The target is the protein DsrD from Archaeoglobi: MADYTEEDKQKVLAQLSKKTWKIPELAKILKMDKKVVKKIVQDLINEGVAGYWSSGSTTYVATKEYIEELEKKRAEG

The starting antibody Fv, numbered sequentially along each chain: VH: QITLKESGPTLVKPTQTLTLTCTVSGFSVKDSYMNWIRQPPGKALEWLGVILKSGLTDYNAAFMSRLTITKDNSKNQVVLTMNNMDPVDTATYYCARDFDVGDTDAFDYWGQGTLVTVSS VL: DIQMTQSPSSLSASVGDRVTITCKASQDIFGHLAWYQQKPGKAPKLLIYDTSNRYTGVPDRFSGSGYGTDFTFTISSLQPEDIATYFCQQYLLTSLTFGQGTKLEIK

This is the structural model for those sequences.
Amino acid sequence: MADYTEEDKQKVLAQLSKKTWKIPELAKILKMDKKVVKKIVQDLINEGVAGYWSSGSTTYVATKEYIEELEKKRAEG
Amino acid sequence: QITLKESGPTLVKPTQTLTLTCTVSGFSVKDSYMNWIRQPPGKALEWLGVILKSGLTDYNAAFMSRLTITKDNSKNQVVLTMNNMDPVDTATYYCARDFDVGDTDAFDYWGQGTLVTVSS
Amino acid sequence: DIQMTQSPSSLSASVGDRVTITCKASQDIFGHLAWYQQKPGKAPKLLIYDTSNRYTGVPDRFSGSGYGTDFTFTISSLQPEDIATYFCQQYLLTSLTFGQGTKLEIK
């Protein structure tokens, strides 16, 4: 597979810490190929840094830290 | 009209290298994600790999040590090379286009497939 | 890898019957699931993507539903031309795996 650079990985990680993203939208904002972004996100999930978050029928990605804060806010109301 | 057609040898001996060519008409491989997928007789389909619009590749981990996918944008062709063939690699081999909508990695156009038999 | 298990492995039904086929994923795939039809000696045809969206030109009798790990494919009124093997595919991120298929025959 086309390896991504550490710089690209850090760009993805930075965005995942700010909000939840759909993969195509994240790829568009970063001007990266969506399959490269998918690879980075998969590796971040395998590393335990990122995860999926669902709202209704829509699935997003974000850092685990950000997801935990979102789930805490939902539980508080 | 969109067509994909796999061509290459139909009989390969164990240890030999398989080379298959997918010739595409009706869309540009330059602007598409192109995949190779195989189906052993009577078994499930197995995704082998994809070549990206840029020419970068991603391979199924089970096959990555033996696979190379390349393309020639000017000929509108995608090429699969698979080393060290074994009888268990007997399958129908397909090229397929990624249905490039949103976050979907399904395949909307497939070639007719070519049966490759690996036998002494 | 994420395993996809289909049931039943084969099925016989009459024209006009409602047919239901299921796929179970070994983990949550967040709706990243497609359904295909494959007739003998032919390449697969995409029917459904993202769990429930019909691909262009697919008749309304074909539908999909599900979430999490459990997914259902339905033919509302079976037609003679629907004889085929049907299978699911998951595409959560970079791992792509297929179900083993359900062979559908008409009585």

All structures and effects described here are computed predictions, plausible but not verified by measurement.

## Candidate 1

The changes are heavy-chain T to E at position 57 and D to R at 98, with light-chain F to P at 30 and L to V at 93. On the target, T57 bonds to A2's backbone, D98 pairs with K35, and both light-chain residues touch Y52. Introducing these changes is predicted to lower binding sharply. No reliable pose emerges. Arginine facing target K35 is a plausible culprit, though it isn't isolated.

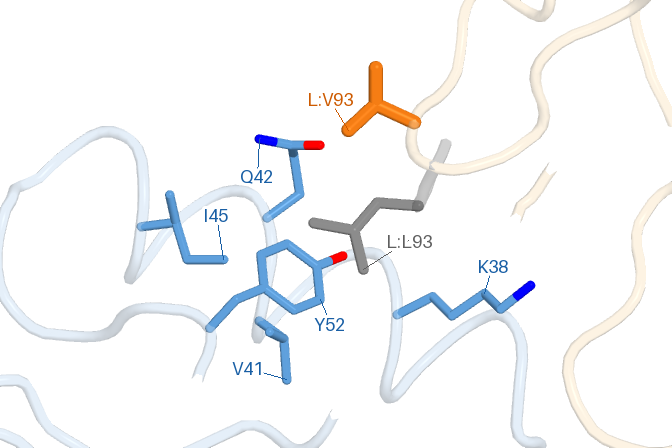
Light-chain L to V at 93, laid onto the earlier pose, with the old side chain gray, the new orange, and target K38, V41, Q42, I45 and Y52 blue. Throughout, dashed lines are the polar contacts of just the one model drawn; the text follows the consensus of the predictions, so the two can differ.

## Candidate 2

Heavy-chain L to Q at position 52, T to I at 57 and D to Y at 100 join light-chain F to R at 30. The originals contact target K35, A2, K34 and Y52, respectively. Predicted binding here is far weaker than that of the reference, the best design so far. The pose is uncertain; losing both a salt bridge and aromatic packing may be responsible.

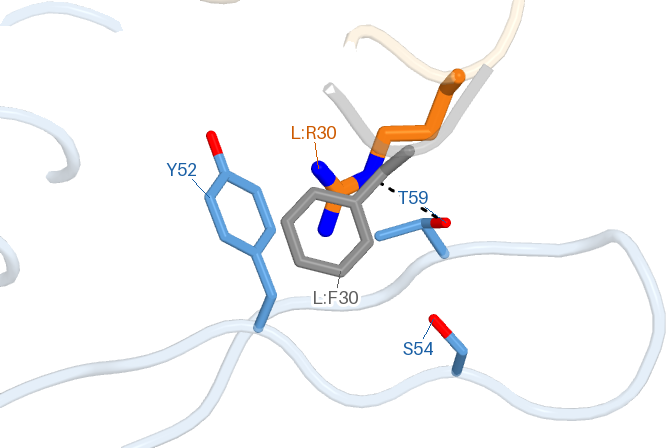
Light-chain F to R at 30, with target Y52, S54 and T59.

## Candidate 3

Heavy-chain D to E at position 105 lengthens an acid that bridges target K35 and K38. Against the reference, its modelled binding is judged about equivalent, and it isn't kept. Both salt bridges survive. Target K38 gains a bond to the light-chain Y91 backbone but loses heavy-chain D103, so the effects may cancel.

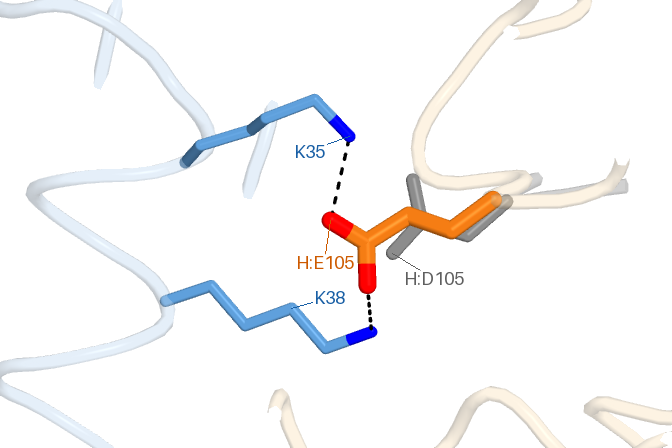
Heavy-chain D to E at 105, with target K35 and K38.

## Candidate 4

The heavy chain takes Y to R at position 33, L to Q at 56, Y to F at 59 and V to I at 101. Y33 hydrogen-bonds to target D33 and lies against K34 and K35; the others make little contact. All told, this variant is expected to bind far more weakly. It has no dependable pose, perhaps because arginine puts positive charge beside those lysines.

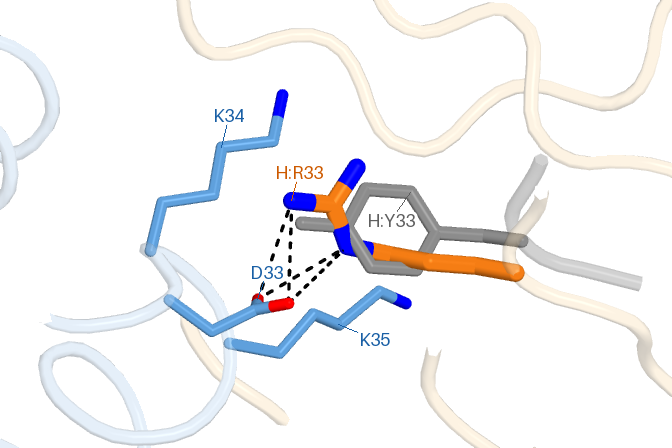
Heavy-chain Y to R at 33, with target D33, K34 and K35.

## Candidate 5

Here the heavy-chain changes are Y to N at position 33, L to V at 52, D to N at 58 and Y to A at 59. The first two originals rest against target K35, the others near target M1. Introducing the set greatly lowers predicted binding. The model cannot place the antibody confidently, possibly because smaller side chains leave target K35 poorly packed.

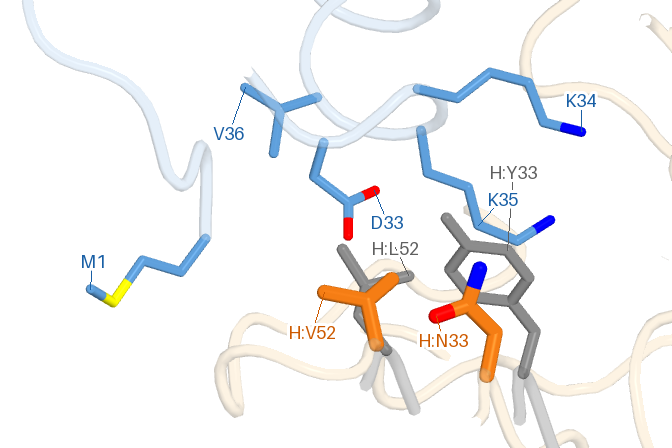
Heavy-chain Y to N at 33 and L to V at 52, with target M1 and D33 through V36.

## Candidate 6

Heavy-chain D to E at position 103 alters a residue that touches target P24 and pairs with K38. This variant's computed binding is on par with the reference, which stays. The longer side chain hydrogen-bonds to the target I23 backbone but gives up the salt bridge, apparently an even trade.

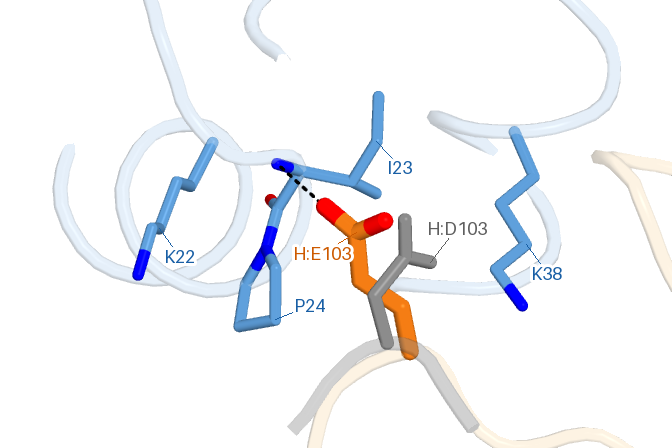
Heavy-chain D to E at 103, with target K22, I23, P24 and K38.

## Candidate 7

Heavy-chain Y to D at position 33 replaces the ring lying across target D33, K34 and K35. Compared with the reference, its predicted binding is judged far worse. No convincing pose remains. Despite the nearby lysines, an acid doesn't suit this spot: it probably loses the ring's packing and may repel target D33.

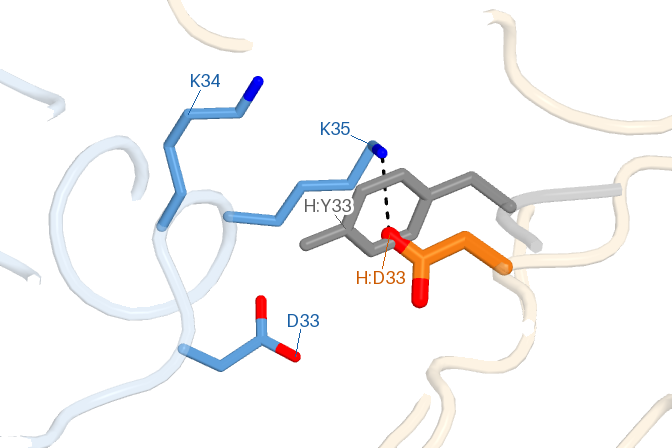
Heavy-chain Y to D at 33, with target D33, K34 and K35.

## Candidate 8

Heavy-chain T to A at position 57 trims a residue whose backbone hydrogen-bonds to that of target A2. All told, this variant is predicted to bind more strongly, and it becomes the reference. The same bond persists, as it needs no side chain, so the contacts don't explain the gain.

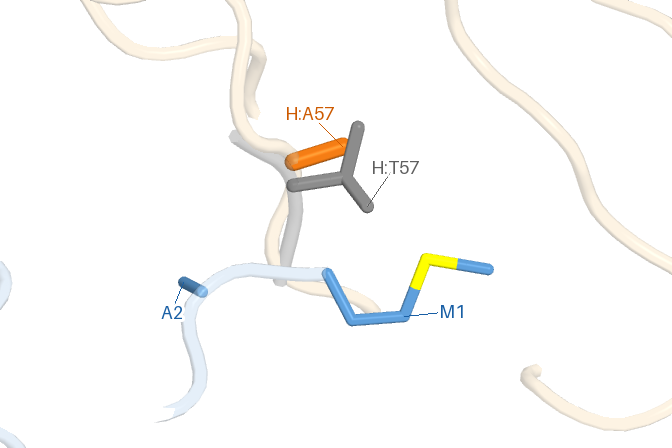
Heavy-chain T to A at 57, with target M1 and A2.

## Candidate 9

Heavy-chain D to W at position 98 replaces a salt-bridge partner of target K35. Introducing tryptophan is expected to lower binding greatly. The model finds no trustworthy pose, probably because the bulky ring crowds the lysine without balancing its charge.

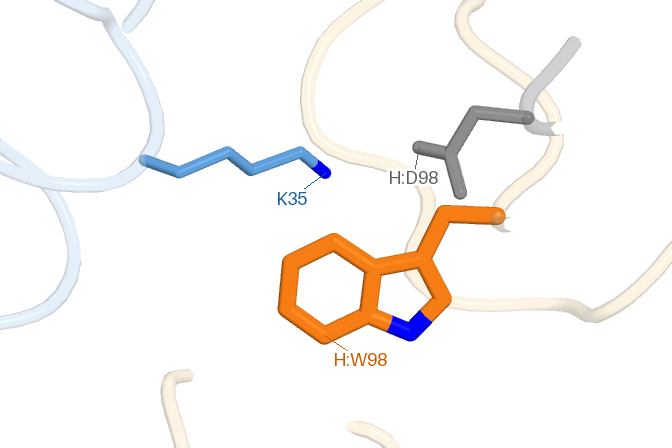
Heavy-chain D to W at 98, with target K35.

## Candidate 10

This combines heavy-chain L to E at position 56 and D to E at both 103 and 105 with light-chain H to R at 32. L56 touches target M1, both acids pair with target K38, and H32 grazes target T59. Modelled binding here is stronger than the reference's, and all four changes carry forward.

Heavy-chain E103 reaches the target I23 backbone, while E105 keeps both salt bridges. The light-chain backbone gains hydrogen bonds from Y91 and L92 to target K38, and from T94 to target Q42. Heavy-chain E56 and light-chain R32 make only glancing contact. The added bonds may explain the gain, but neither glutamate at 103 or 105 helps alone, and no single change earns the credit.

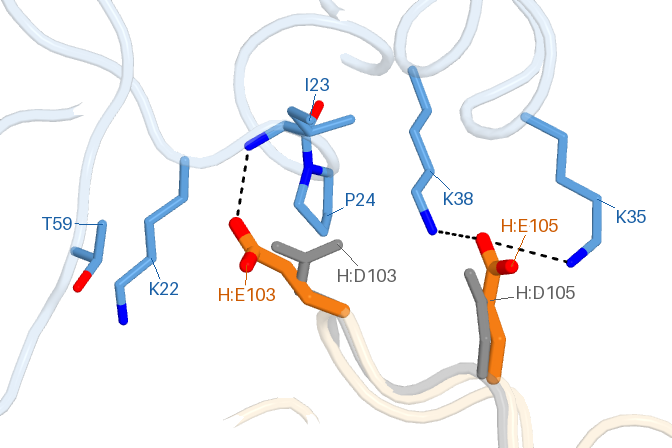
Heavy-chain D to E at 103 and 105, with target I23, P24, K35 and K38.

## Candidate 11

The heavy chain takes Y to N at position 33, L to E at 52, D to W at 58 and D to Y at 98. D58 now pairs with target K39, and the other three surround target K35. Set against the reference, predicted binding is judged far worse. The pose is unresolved, plausibly because both lysines lose established partners.

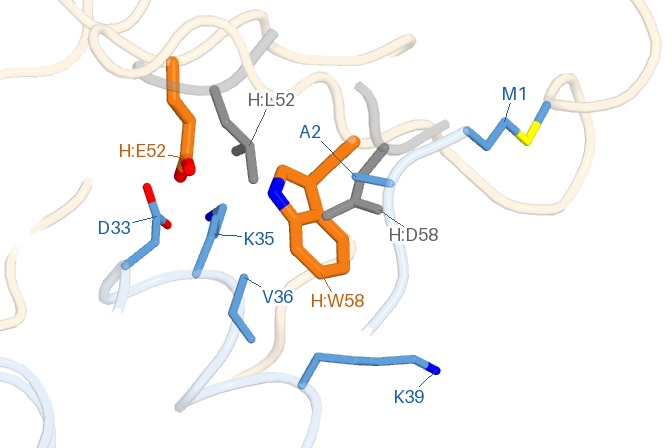
Heavy-chain D to W at 58 and L to E at 52, with target A2, D33, K35 and K39.

## Candidate 12

The heavy-chain changes are Y to E at position 33, E to N at 56, D to Y at 58 and E to D at 105. The outgoing residues meet target D33, D3 (faintly), K39 and the K35/K38 pair, respectively. All told, this variant binds far more weakly in the prediction, with no settled pose. Swapping the tyrosine for an acid echoes candidate 7, though the other changes may contribute.

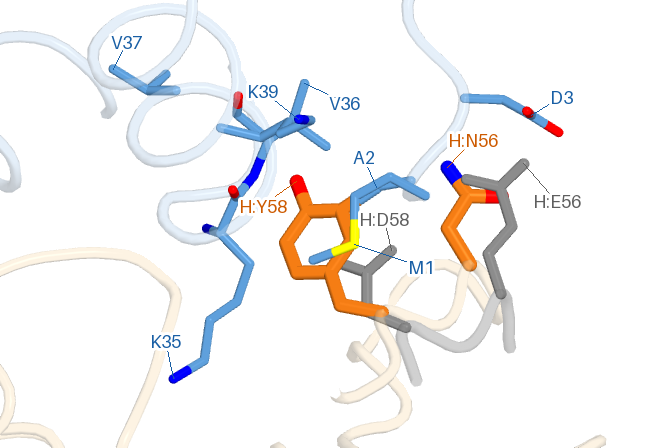
Heavy-chain D to Y at 58 and E to N at 56, with target M1, A2, D3 and K39.

## Candidate 13

Heavy-chain D to E at position 98 lengthens an acid paired with target K35. Introducing it leaves predicted binding essentially intact, and the reference stays. The salt bridge holds, and heavy-chain L52 picks up contact with target D33. Alongside the tryptophan result, this suggests charge matters more than exact reach.

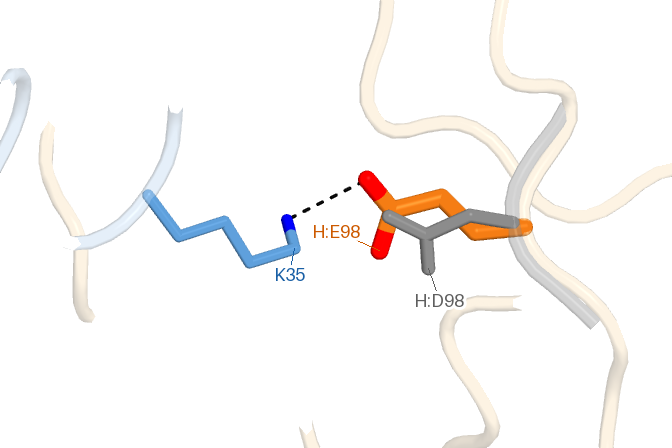
Heavy-chain D to E at 98, with target K35.

## Candidate 14

Heavy-chain K to R at position 53, Y to I at 59 and G to Y at 102 accompany light-chain L to Y at 92. K53 grazes target D33, Y59 touches target M1, and the G102 and L92 backbones bond to target K34 and K38, respectively. This variant's computed binding is far weaker than the reference's.

Heavy-chain Y102 adds contacts with target K22, P24 and E25, but heavy-chain I59 loses M1, and light-chain Y92 bonds to target Q42 instead of K38. These shifts don't clearly explain so large a drop.

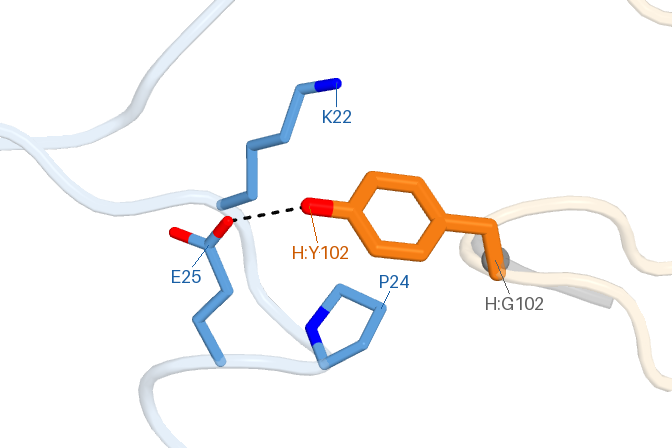
Heavy-chain G to Y at 102, with target K22, P24 and E25.

## Candidate 15

The heavy chain takes E to L at position 56, A to K at 57 and E to D at both 103 and 105. The first two brush the target's N-terminus, while the latter pair engage target I23, K35 and K38. Against the reference, modelled binding is judged far worse, without a reliable pose. Three changes restore starting residues, so suspicion falls on the new lysine near a positively charged surface, though it isn't tested alone.

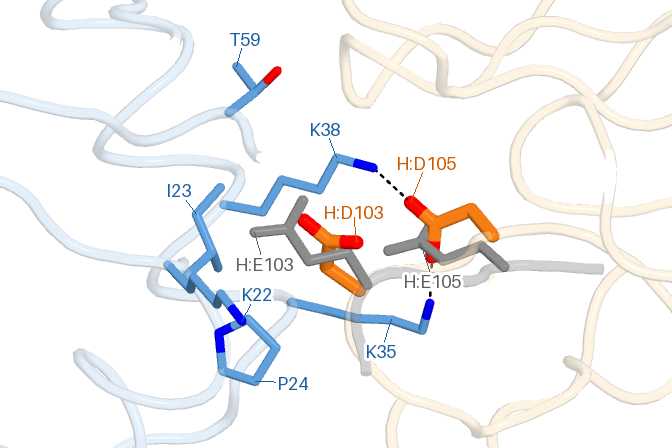
Heavy-chain E to D at 103 and 105, with target I23, P24, K35 and K38.

## Candidate 16

Heavy-chain K to H at position 53, E to L at 103 and E to A at 105 join light-chain L to T at 93. The originals contact target D33 (lightly), I23/P24, K35/K38 and Q42, respectively. All told, this variant is expected to bind far more weakly. The pose changes, putting heavy-chain L103 against target W53 and Y60 and leaving A105 without steady contact. The lost acids probably help anchor the original pose.

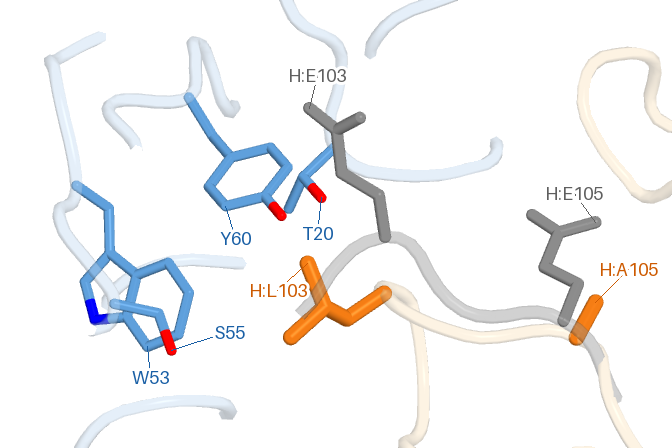
Heavy-chain E to L at 103 and E to A at 105, the old binder laid onto the new pose, with target T20, W53, S55 and Y60.

## Candidate 17

The changes are heavy-chain F to Y at position 99 and T to V at 104, with light-chain N to R at 53 and S to T at 95. None of the originals touches the target consistently. Introducing them raises predicted binding, and all are kept. The replacements make no steady contact either; an effect on loop shape is possible, but the contacts offer no explanation.

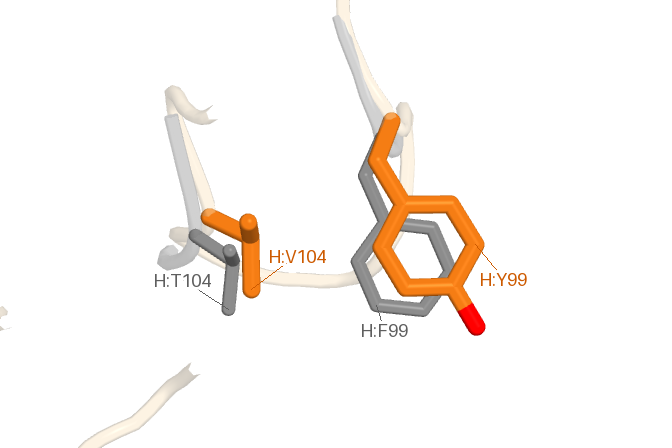
Heavy-chain F to Y at 99 and T to V at 104, with no target residue close enough to draw.

## What the predictions favor

The best design is candidate 17, which also carries the changes from candidates 8 and 10 and is predicted to bind far better than the start: VH: QITLKESGPTLVKPTQTLTLTCTVSGFSVKDSYMNWIRQPPGKALEWLGVILKSGEADYNAAFMSRLTITKDNSKNQVVLTMNNMDPVDTATYYCARDYDVGEVEAFDYWGQGTLVTVSS VL: DIQMTQSPSSLSASVGDRVTITCKASQDIFGRLAWYQQKPGKAPKLLIYDTSRRYTGVPDRFSGSGYGTDFTFTISSLQPEDIATYFCQQYLLTTLTFGQGTKLEIK

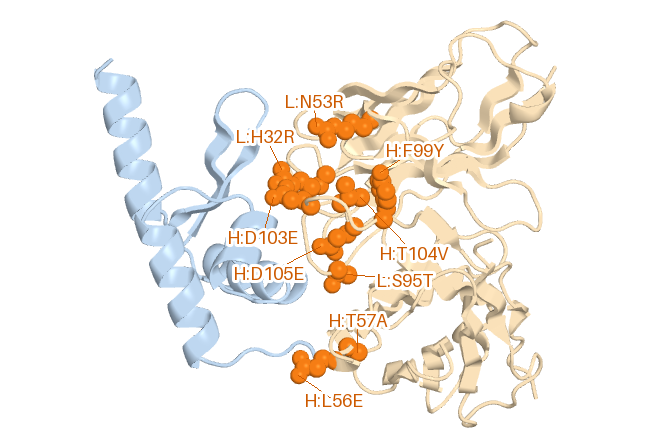
The final complex, with the target pale blue, the binder pale orange and side chains that differ from the start as orange spheres.

The predictions favor acids facing the target's helical lysines: heavy-chain D100 for K34, D or E at 98 for K35, E105 for K35 and K38, and D58 for K39. Heavy-chain Y33 and L52 supply packing around target K35, and every candidate replacing Y33 fares far worse.

Around that core, the model prefers a small alanine at heavy-chain 57 and, in combination, glutamates at 103 and 105. Hydrophobic light-chain F30 and L92 cover target Y52, while the backbone of light-chain 91 to 94 bonds to target K38 and Q42.

The clearest things to avoid are an acid at heavy-chain 33 and a bulky ring at 98. Adding positive charge near the target's lysines, or stripping away their acidic partners elsewhere, also looks unfavorable, though that evidence comes from combined changes.